# Fitting a nanobody to a basic, helical surface

A surface rich in lysine and arginine poses a double problem: each side chain ends in a positive charge that needs water or a polar partner, yet hangs from a hydrocarbon stem that can be buried. The site studied here, on 2-amino-4-hydroxy-6-hydroxymethyldihydropteridine pyrophosphokinase from Campylobacter, mixed such residues with nonpolar ones, mostly along helices.

Target sequence: MRLAGARKIVKSRFCPSFFHKRDEFKYEALVGMGGNIGDSAKRFDKFIRAITSDSRFHVVEVSPILINAAFGYEAQDDFSNAVINLQTSMSPRNLLKILGHYESKFKRVRTFKNAPRTLDLDILYFSKKVYKTPRLIVPHPGASKRLSVIVPLGLMRG

Starting nanobody: QVQLQESGGGLVQAGGSLRLSCAASRSLDDDYDVNWYRQPPGMQRELVATIIGDDDTFYADSVKGRFTISRDRARNTVYLQMNSLKPEDTGVYYCNAFTPDIDDGGREEYWGQGTQVTVSS

Co-folded model of the target and the binder:
Amino acid sequence: MRLAGARKIVKSRFCPSFFHKRDEFKYEALVGMGGNIGDSAKRFDKFIRAITSDSRFHVVEVSPILINAAFGYEAQDDFSNAVINLQTSMSPRNLLKILGHYESKFKRVRTFKNAPRTLDLDILYFSKKVYKTPRLIVPHPGASKRLSVIVPLGLMRG
Amino acid sequence: QVQLQESGGGLVQAGGSLRLSCAASRSLDDDYDVNWYRQPPGMQRELVATIIGDDDTFYADSVKGRFTISRDRARNTVYLQMNSLKPEDTGVYYCNAFTPDIDDGGREEYWGQGTQVTVSS
């Protein structure tokens, strides 16, 4: 099922990026990035810079950005998606907590005047593990189905 | 600039307790996560505990139930209470402060110099 509007692939300073893996991390996670308000490319780049400086992680690869232009609905902001491959030694539950903290930090950047919904982070895959709990489902239920995941993931080197 | 200084390490018998302190030279606001890492002899540094904001905490599985991280904002200090210590807990313990907000002109990450913890059998 296609949403209304055109799709396009764009680049930013860090989308795409590629880095060599490190040996000291136990796990890899594919994390979806989403945004639909303001300059999502700039927002994704700020997030990537921040998480690259976070010693709990190592960035392996970042996809290009998929933009879905929206027509026919009152919200006229494009929806942007990208995927990031992270190494970490944290459990999936702890990863979820840290990603929630990042979401909170990025939401409050413009909280006083019609603050944008600027960054959503979802765990799509976590190494080869499967979790089905009330708070955590991995692989993400939409990971193999949604074009917002499939397209940017398909553009990654591997 | 913020400096982090760990203290409270030492030699302790298995089953004993220690409390580590991480004092910041200036106030760390609630934008910074504070982490404790440890580096066992000859091994890679590993995350032990994190405190986010005032009281959102999590721990490595190897220390859960034995270690407690806490924060005293008035003293700019984060503590790691370590109970039921085991020889496997031996290592250099490092305090780390991290914020994802690089637009505020501050540094994303600060590290302390470390404090040695040795647990004898």

All structures and outcomes below were computed, not measured, and real binding may differ. Numbering is sequential along each chain, not by an antibody scheme. Mutations were made in the binder's loops, CDR1 to CDR3, and entered the working design only when predicted to improve it.

## Nonpolar contacts in CDR3 and CDR2

Per the model, proline 100 to tyrosine in CDR3 probably raised affinity. Proline had rested against target Tyr102 and Lys105, whereas tyrosine lay on target Arg49, Ala50 and Ser53. Binder Ile102 moved from target Arg49 to Lys105 and Phe106, and binder Arg107 gained a hydrogen bond. Better seating of the loop may have outweighed the polar contacts that CDR1 lost. The mutation was kept.

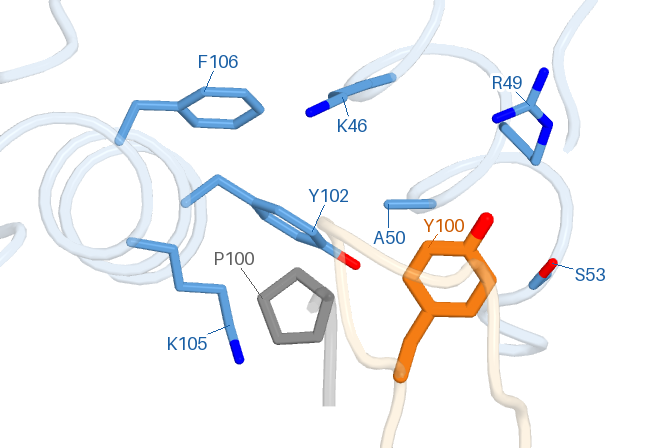
Proline 100 (gray) to tyrosine (orange), with target residues in blue, including Arg49, Ala50 and Tyr102. In every panel, a dashed line is a polar contact in that particular model; the text counts only contacts that most of the models share.

The binder was next modified through phenylalanine 58 to leucine in CDR2, and its predicted affinity rose. Both side chains touched target Asn94, Lys97 and Ile98, while binder Asp33 regained a hydrogen bond to target His101. The smaller leucine perhaps fitted this helix more comfortably, and it joined the working design.

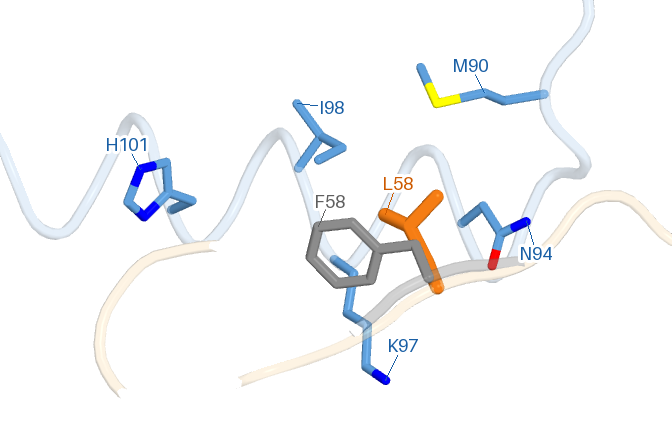
Phenylalanine 58 to leucine, beside target Asn94, Lys97 and Ile98.

## CDR1 and the later stretch of CDR3

With aspartate 31 to serine in CDR1, the modelled binder plausibly bound just as well. Either residue only grazed target Lys105, and the hydrogen bond from binder Asp33 to target His101 disappeared without evident cost. Aspartate stayed.

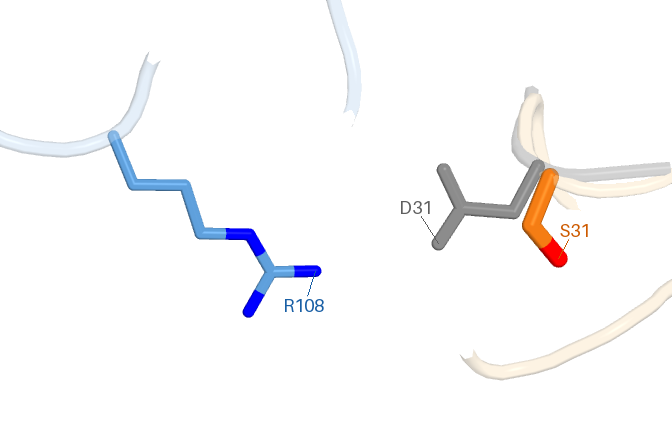
Aspartate 31 to serine, near target Arg108.

The variant combining glycine 105 to aspartate, arginine 107 to isoleucine and glutamate 109 to asparagine was predicted to form a tighter complex than the working design. Where glycine had lacked a steady partner, aspartate made a salt bridge with target Lys46 and leaned on Arg49. Isoleucine gave up arginine's hydrogen bond to the backbone of target Ser53 but lay against Arg49 and Ser53. Asparagine now bonded to that backbone, whereas glutamate had merely brushed target Ser55. All three were carried forward, though this design could not apportion the credit.

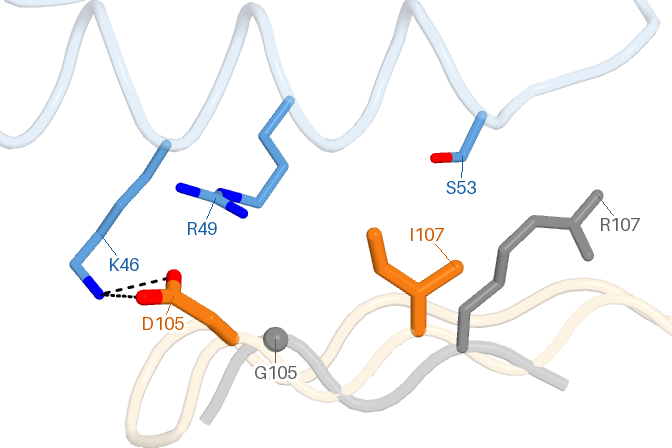
Arginine 107 to isoleucine and glycine 105 to aspartate, with target Lys46, Arg49 and Ser53.

According to the model, aspartate 103 to glutamate probably left affinity unchanged. A salt bridge with target Arg117 gave way to glancing contact with Lys46 and Val109, suggesting that the bridge contributed little.

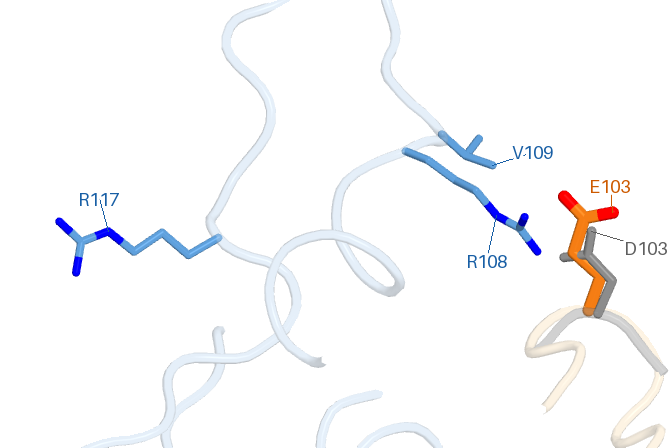
Aspartate 103 to glutamate, near target Val109 and Arg117.

When the binder was altered by reverting aspartate 105 to glycine, its computed affinity held steady. The salt bridge with target Lys46 vanished, glycine's backbone bonded to target Arg49, and binder Tyr100 traded target Lys46 for Tyr102 and Lys105. The earlier triple gain therefore probably owed more to binder Ile107, Asn109 or both. The working design retained aspartate.

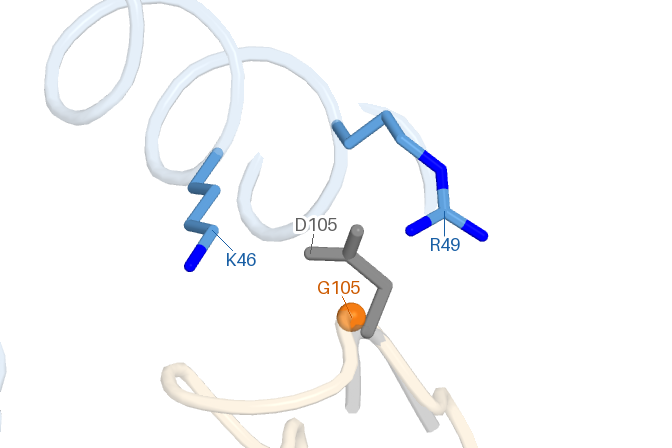
Aspartate 105 to glycine, beside target Lys46 and Arg49.

With threonine 99 to asparagine, isoleucine 102 to leucine and aspartate 103 to glutamate in place, binding was expected to stay about the same. Asparagine turned a faint contact with target Lys105 into a hydrogen bond, leucine additionally reached target Val109, and glutamate again lost the bridge to target Arg117. These effects may have been small or may have cancelled.

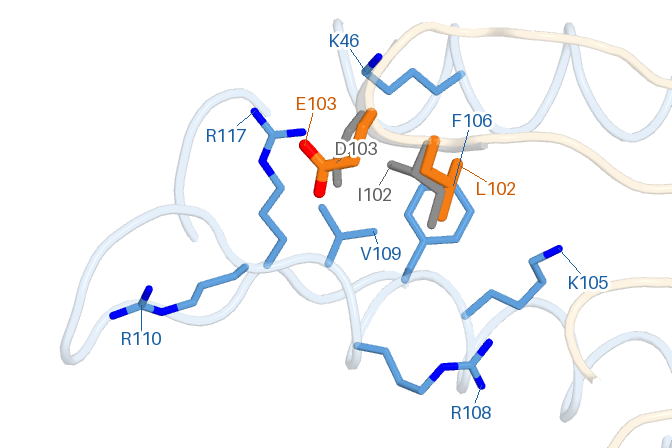
Isoleucine 102 to leucine and aspartate 103 to glutamate, with target Phe106, Val109 and Arg117.

The complex carrying isoleucine 102 to leucine alone was modelled as about as tight as the working design's. Both isomers sat on target Lys105 and Phe106 and bonded through their backbone to target Lys46, which leucine also lay against. This spot apparently accepted either branching pattern.

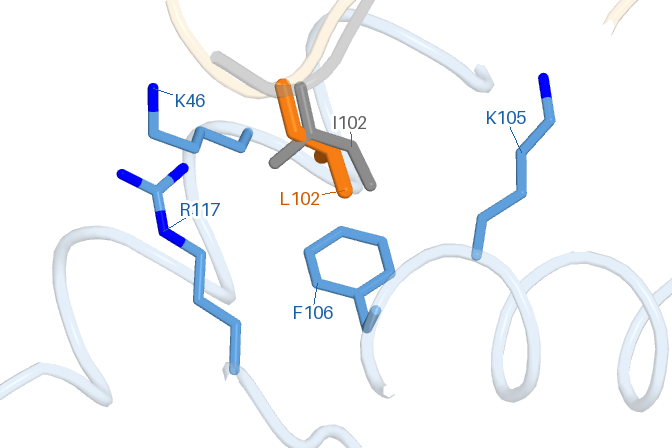
Isoleucine 102 to leucine, among target Lys46, Lys105 and Phe106.

## CDR2 and its neighbouring loops

Per the model, glycine 53 to aspartate in CDR2 probably did not alter affinity. A marginal contact with target His101 became a hydrogen bond, which perhaps only repaid the cost of taking water away from the carboxylate.

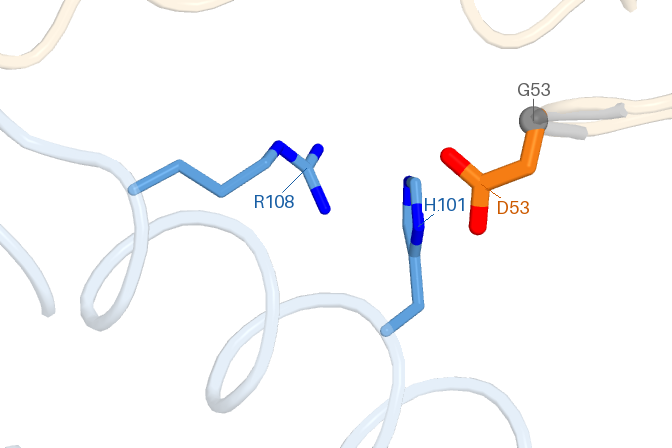
Glycine 53 to aspartate, near target His101 and Arg108.

Modifying the binder through tyrosine 59 to isoleucine left its predicted affinity level. Before and after, this position bonded to target Asn94 through its backbone, which may explain why the side chain mattered little.

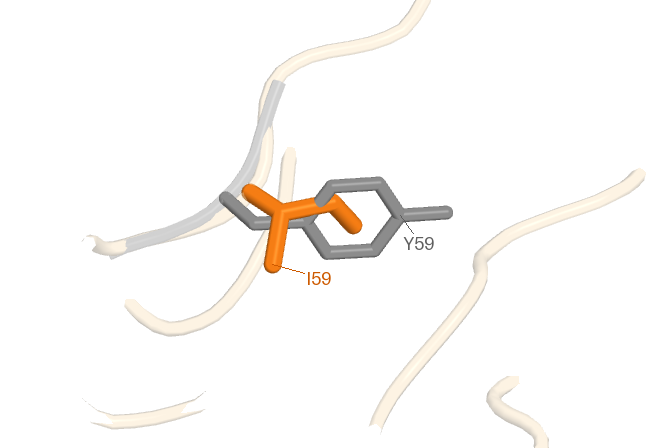
Tyrosine 59 to isoleucine, with no target residue close enough to be drawn.

With aspartate 31 to proline, isoleucine 52 to tyrosine and aspartate 105 to asparagine, the modelled binder plausibly bound much as before. Proline preserved a backbone hydrogen bond to target Lys105. Tyrosine stayed on target His101 but exchanged contact with Ile98 for a hydrogen bond to Arg56, and asparagine gave up the salt bridge with target Lys46. Binder Thr50 and Asp56 gained hydrogen bonds as Asp33 lost its bond to target His101, so the polar contacts were reshuffled without clear benefit.

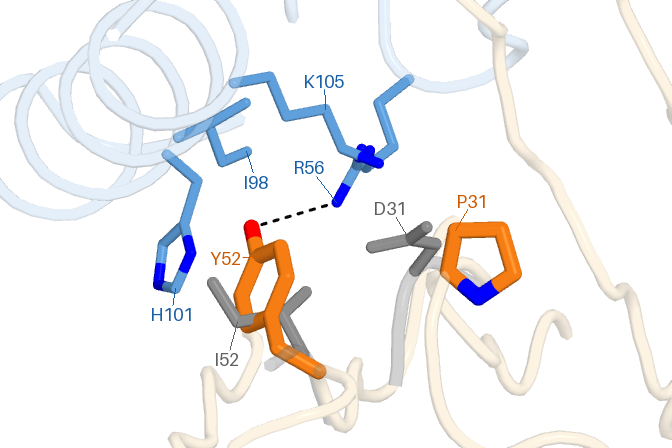
Isoleucine 52 to tyrosine and aspartate 31 to proline, with target Arg56, His101 and Lys105.

The complex with aspartate 31 to serine, threonine 57 to serine and isoleucine 107 to leucine was predicted to be about as tight as the working design's. Binder position 31 kept its backbone bond to target Lys105, while position 57 lost its own to target Lys97. Leucine touched target Ser53 but no longer Arg49. Neither lost contact appeared essential.

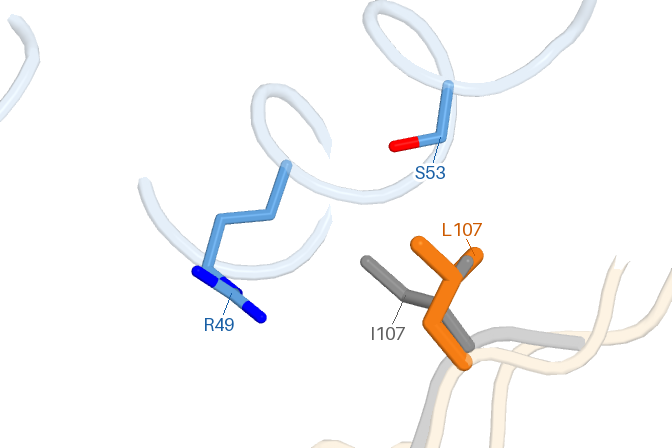
Isoleucine 107 to leucine, beside target Arg49 and Ser53.

## Side chains along the target helices

In the model, aspartate 105 to glutamate probably made no difference to affinity. The longer acid moved its salt bridge from target Lys46 to Arg49 while still touching both. Together with the glycine result, this suggested a tolerant position.

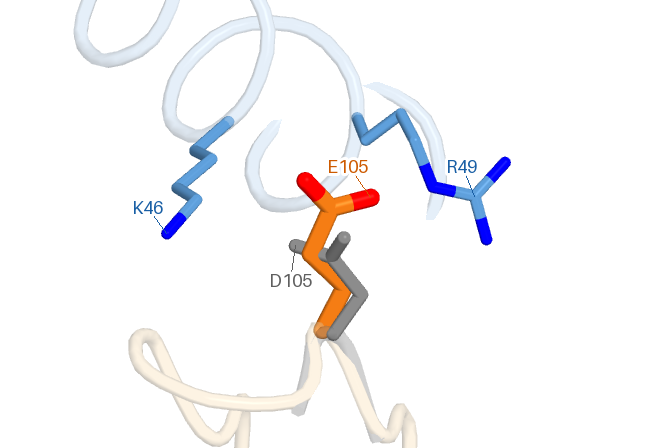
Aspartate 105 to glutamate, with target Lys46 and Arg49.

The binder was then changed through leucine 58 to isoleucine, tyrosine 100 to proline and isoleucine 107 to arginine, and its predicted affinity fell. Position 58 kept the same partners. Proline, however, touched target Tyr102 in place of Lys46, Arg49 and Ala50, and arginine found no steady contact, possibly being repelled by target Arg49. Binder Asp105 also lost its salt bridge. The CDR3 reversions seemed the likelier cause, although no mutation was isolated here. The set was discarded.

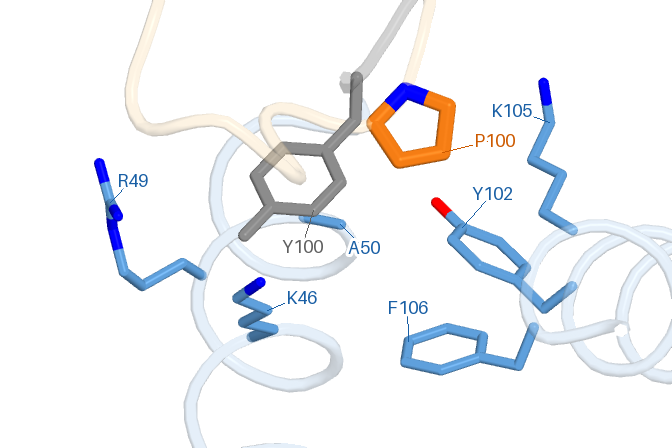
Tyrosine 100 to proline, among target Lys46, Arg49, Ala50 and Tyr102.

With leucine 58 to tryptophan in place, the modelled binder plausibly bound worse. The large ring kept target Asn94 but left Lys97 and Ile98 for Met90, and neighbouring binder Tyr59 lost its backbone bond to target Asn94. As with phenylalanine, an aromatic ring seemed too bulky here, and leucine stayed.

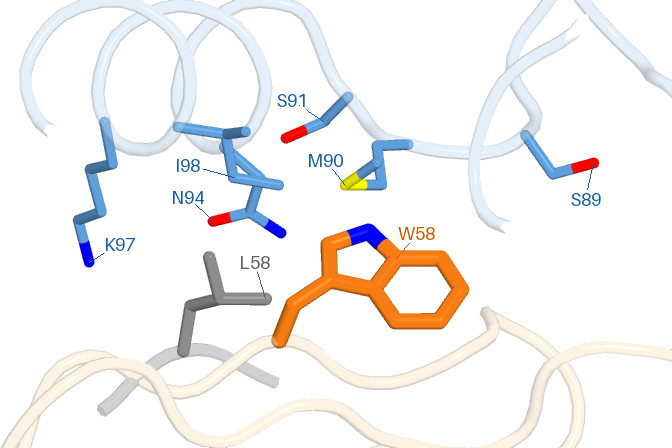
Leucine 58 to tryptophan, near target Met90, Asn94, Lys97 and Ile98.

## Polar positions across the loops

The aspartate 31 to glycine variant was computed to form about as tight a complex as the working design. Its hydrogen bond to target Lys105 needed only the backbone and survived, although binder Ile102 slipped off that lysine.

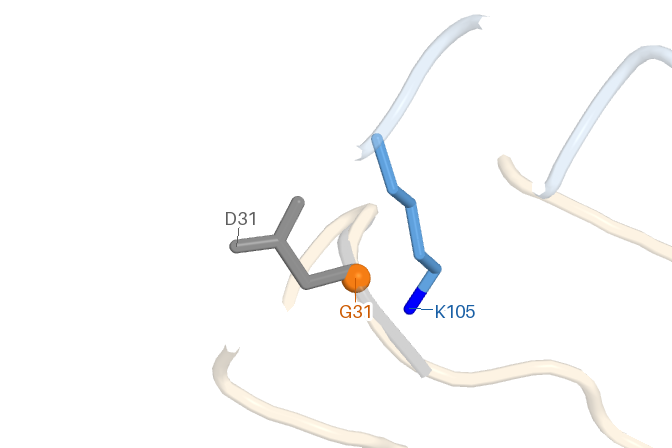
Aspartate 31 to glycine, beside target Lys105.

Per the model, aspartate 56 to lysine, threonine 99 to serine and aspartate 103 to glutamate together probably left affinity as it was. Binder positions 56 and 103 lost their salt bridges with target Lys97 and Arg117, respectively, and position 99 lost its light touch on target Lys105. The contacts did not explain why these losses were tolerated. The working design was unchanged.

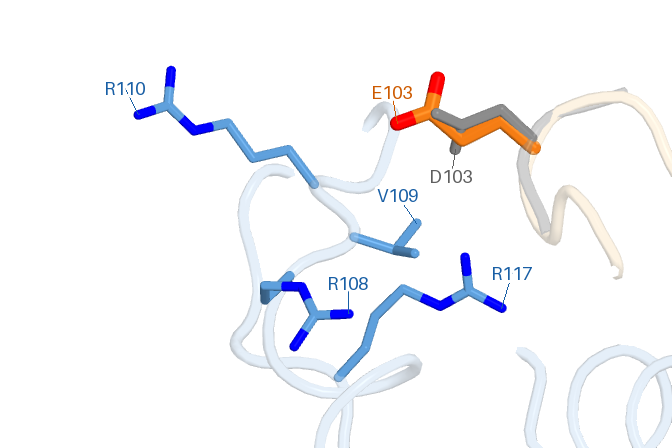
Aspartate 103 to glutamate, with target Arg108, Val109 and Arg117.

## The whole interface

The best design carried phenylalanine 58 to leucine, proline 100 to tyrosine, glycine 105 to aspartate, arginine 107 to isoleucine and glutamate 109 to asparagine. It was predicted to bind far better than the starting nanobody, and its interface was modelled with confidence.

Final sequence: QVQLQESGGGLVQAGGSLRLSCAASRSLDDDYDVNWYRQPPGMQRELVATIIGDDDTLYADSVKGRFTISRDRARNTVYLQMNSLKPEDTGVYYCNAFTYDIDDDGIENYWGQGTQVTVSS

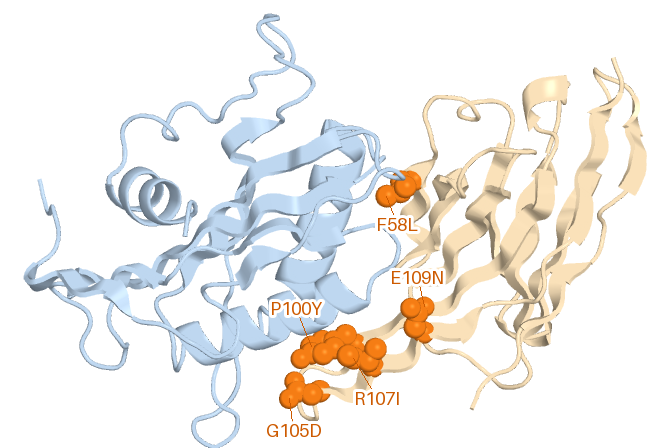
The final complex, with the target pale blue, the binder pale orange and side chains that differ from the start as orange spheres.

The predictions favored side chains that fitted against the target helices. In the binder, that meant tyrosine at 100, over target Lys46, Arg49 and Ala50, and leucine at 58, against target Asn94, Lys97 and Ile98. They also favored an aliphatic residue at 107 with asparagine at 109 around target Ser53, though those contributions were never separated. Either isoleucine or leucine at 102 covered target Lys105 and Phe106. Binder Asp33, Asn35 and Tyr37 surrounded target Arg56 with polar contacts but were never mutated.

Despite the site's positive charge, the acids at binder positions 31, 56, 103 and 105 could be replaced with little predicted effect, so extra salt bridges looked like a poor route to improvement. The predictions argued against an aromatic ring at 58, proline at 100 and, less certainly, arginine at 107.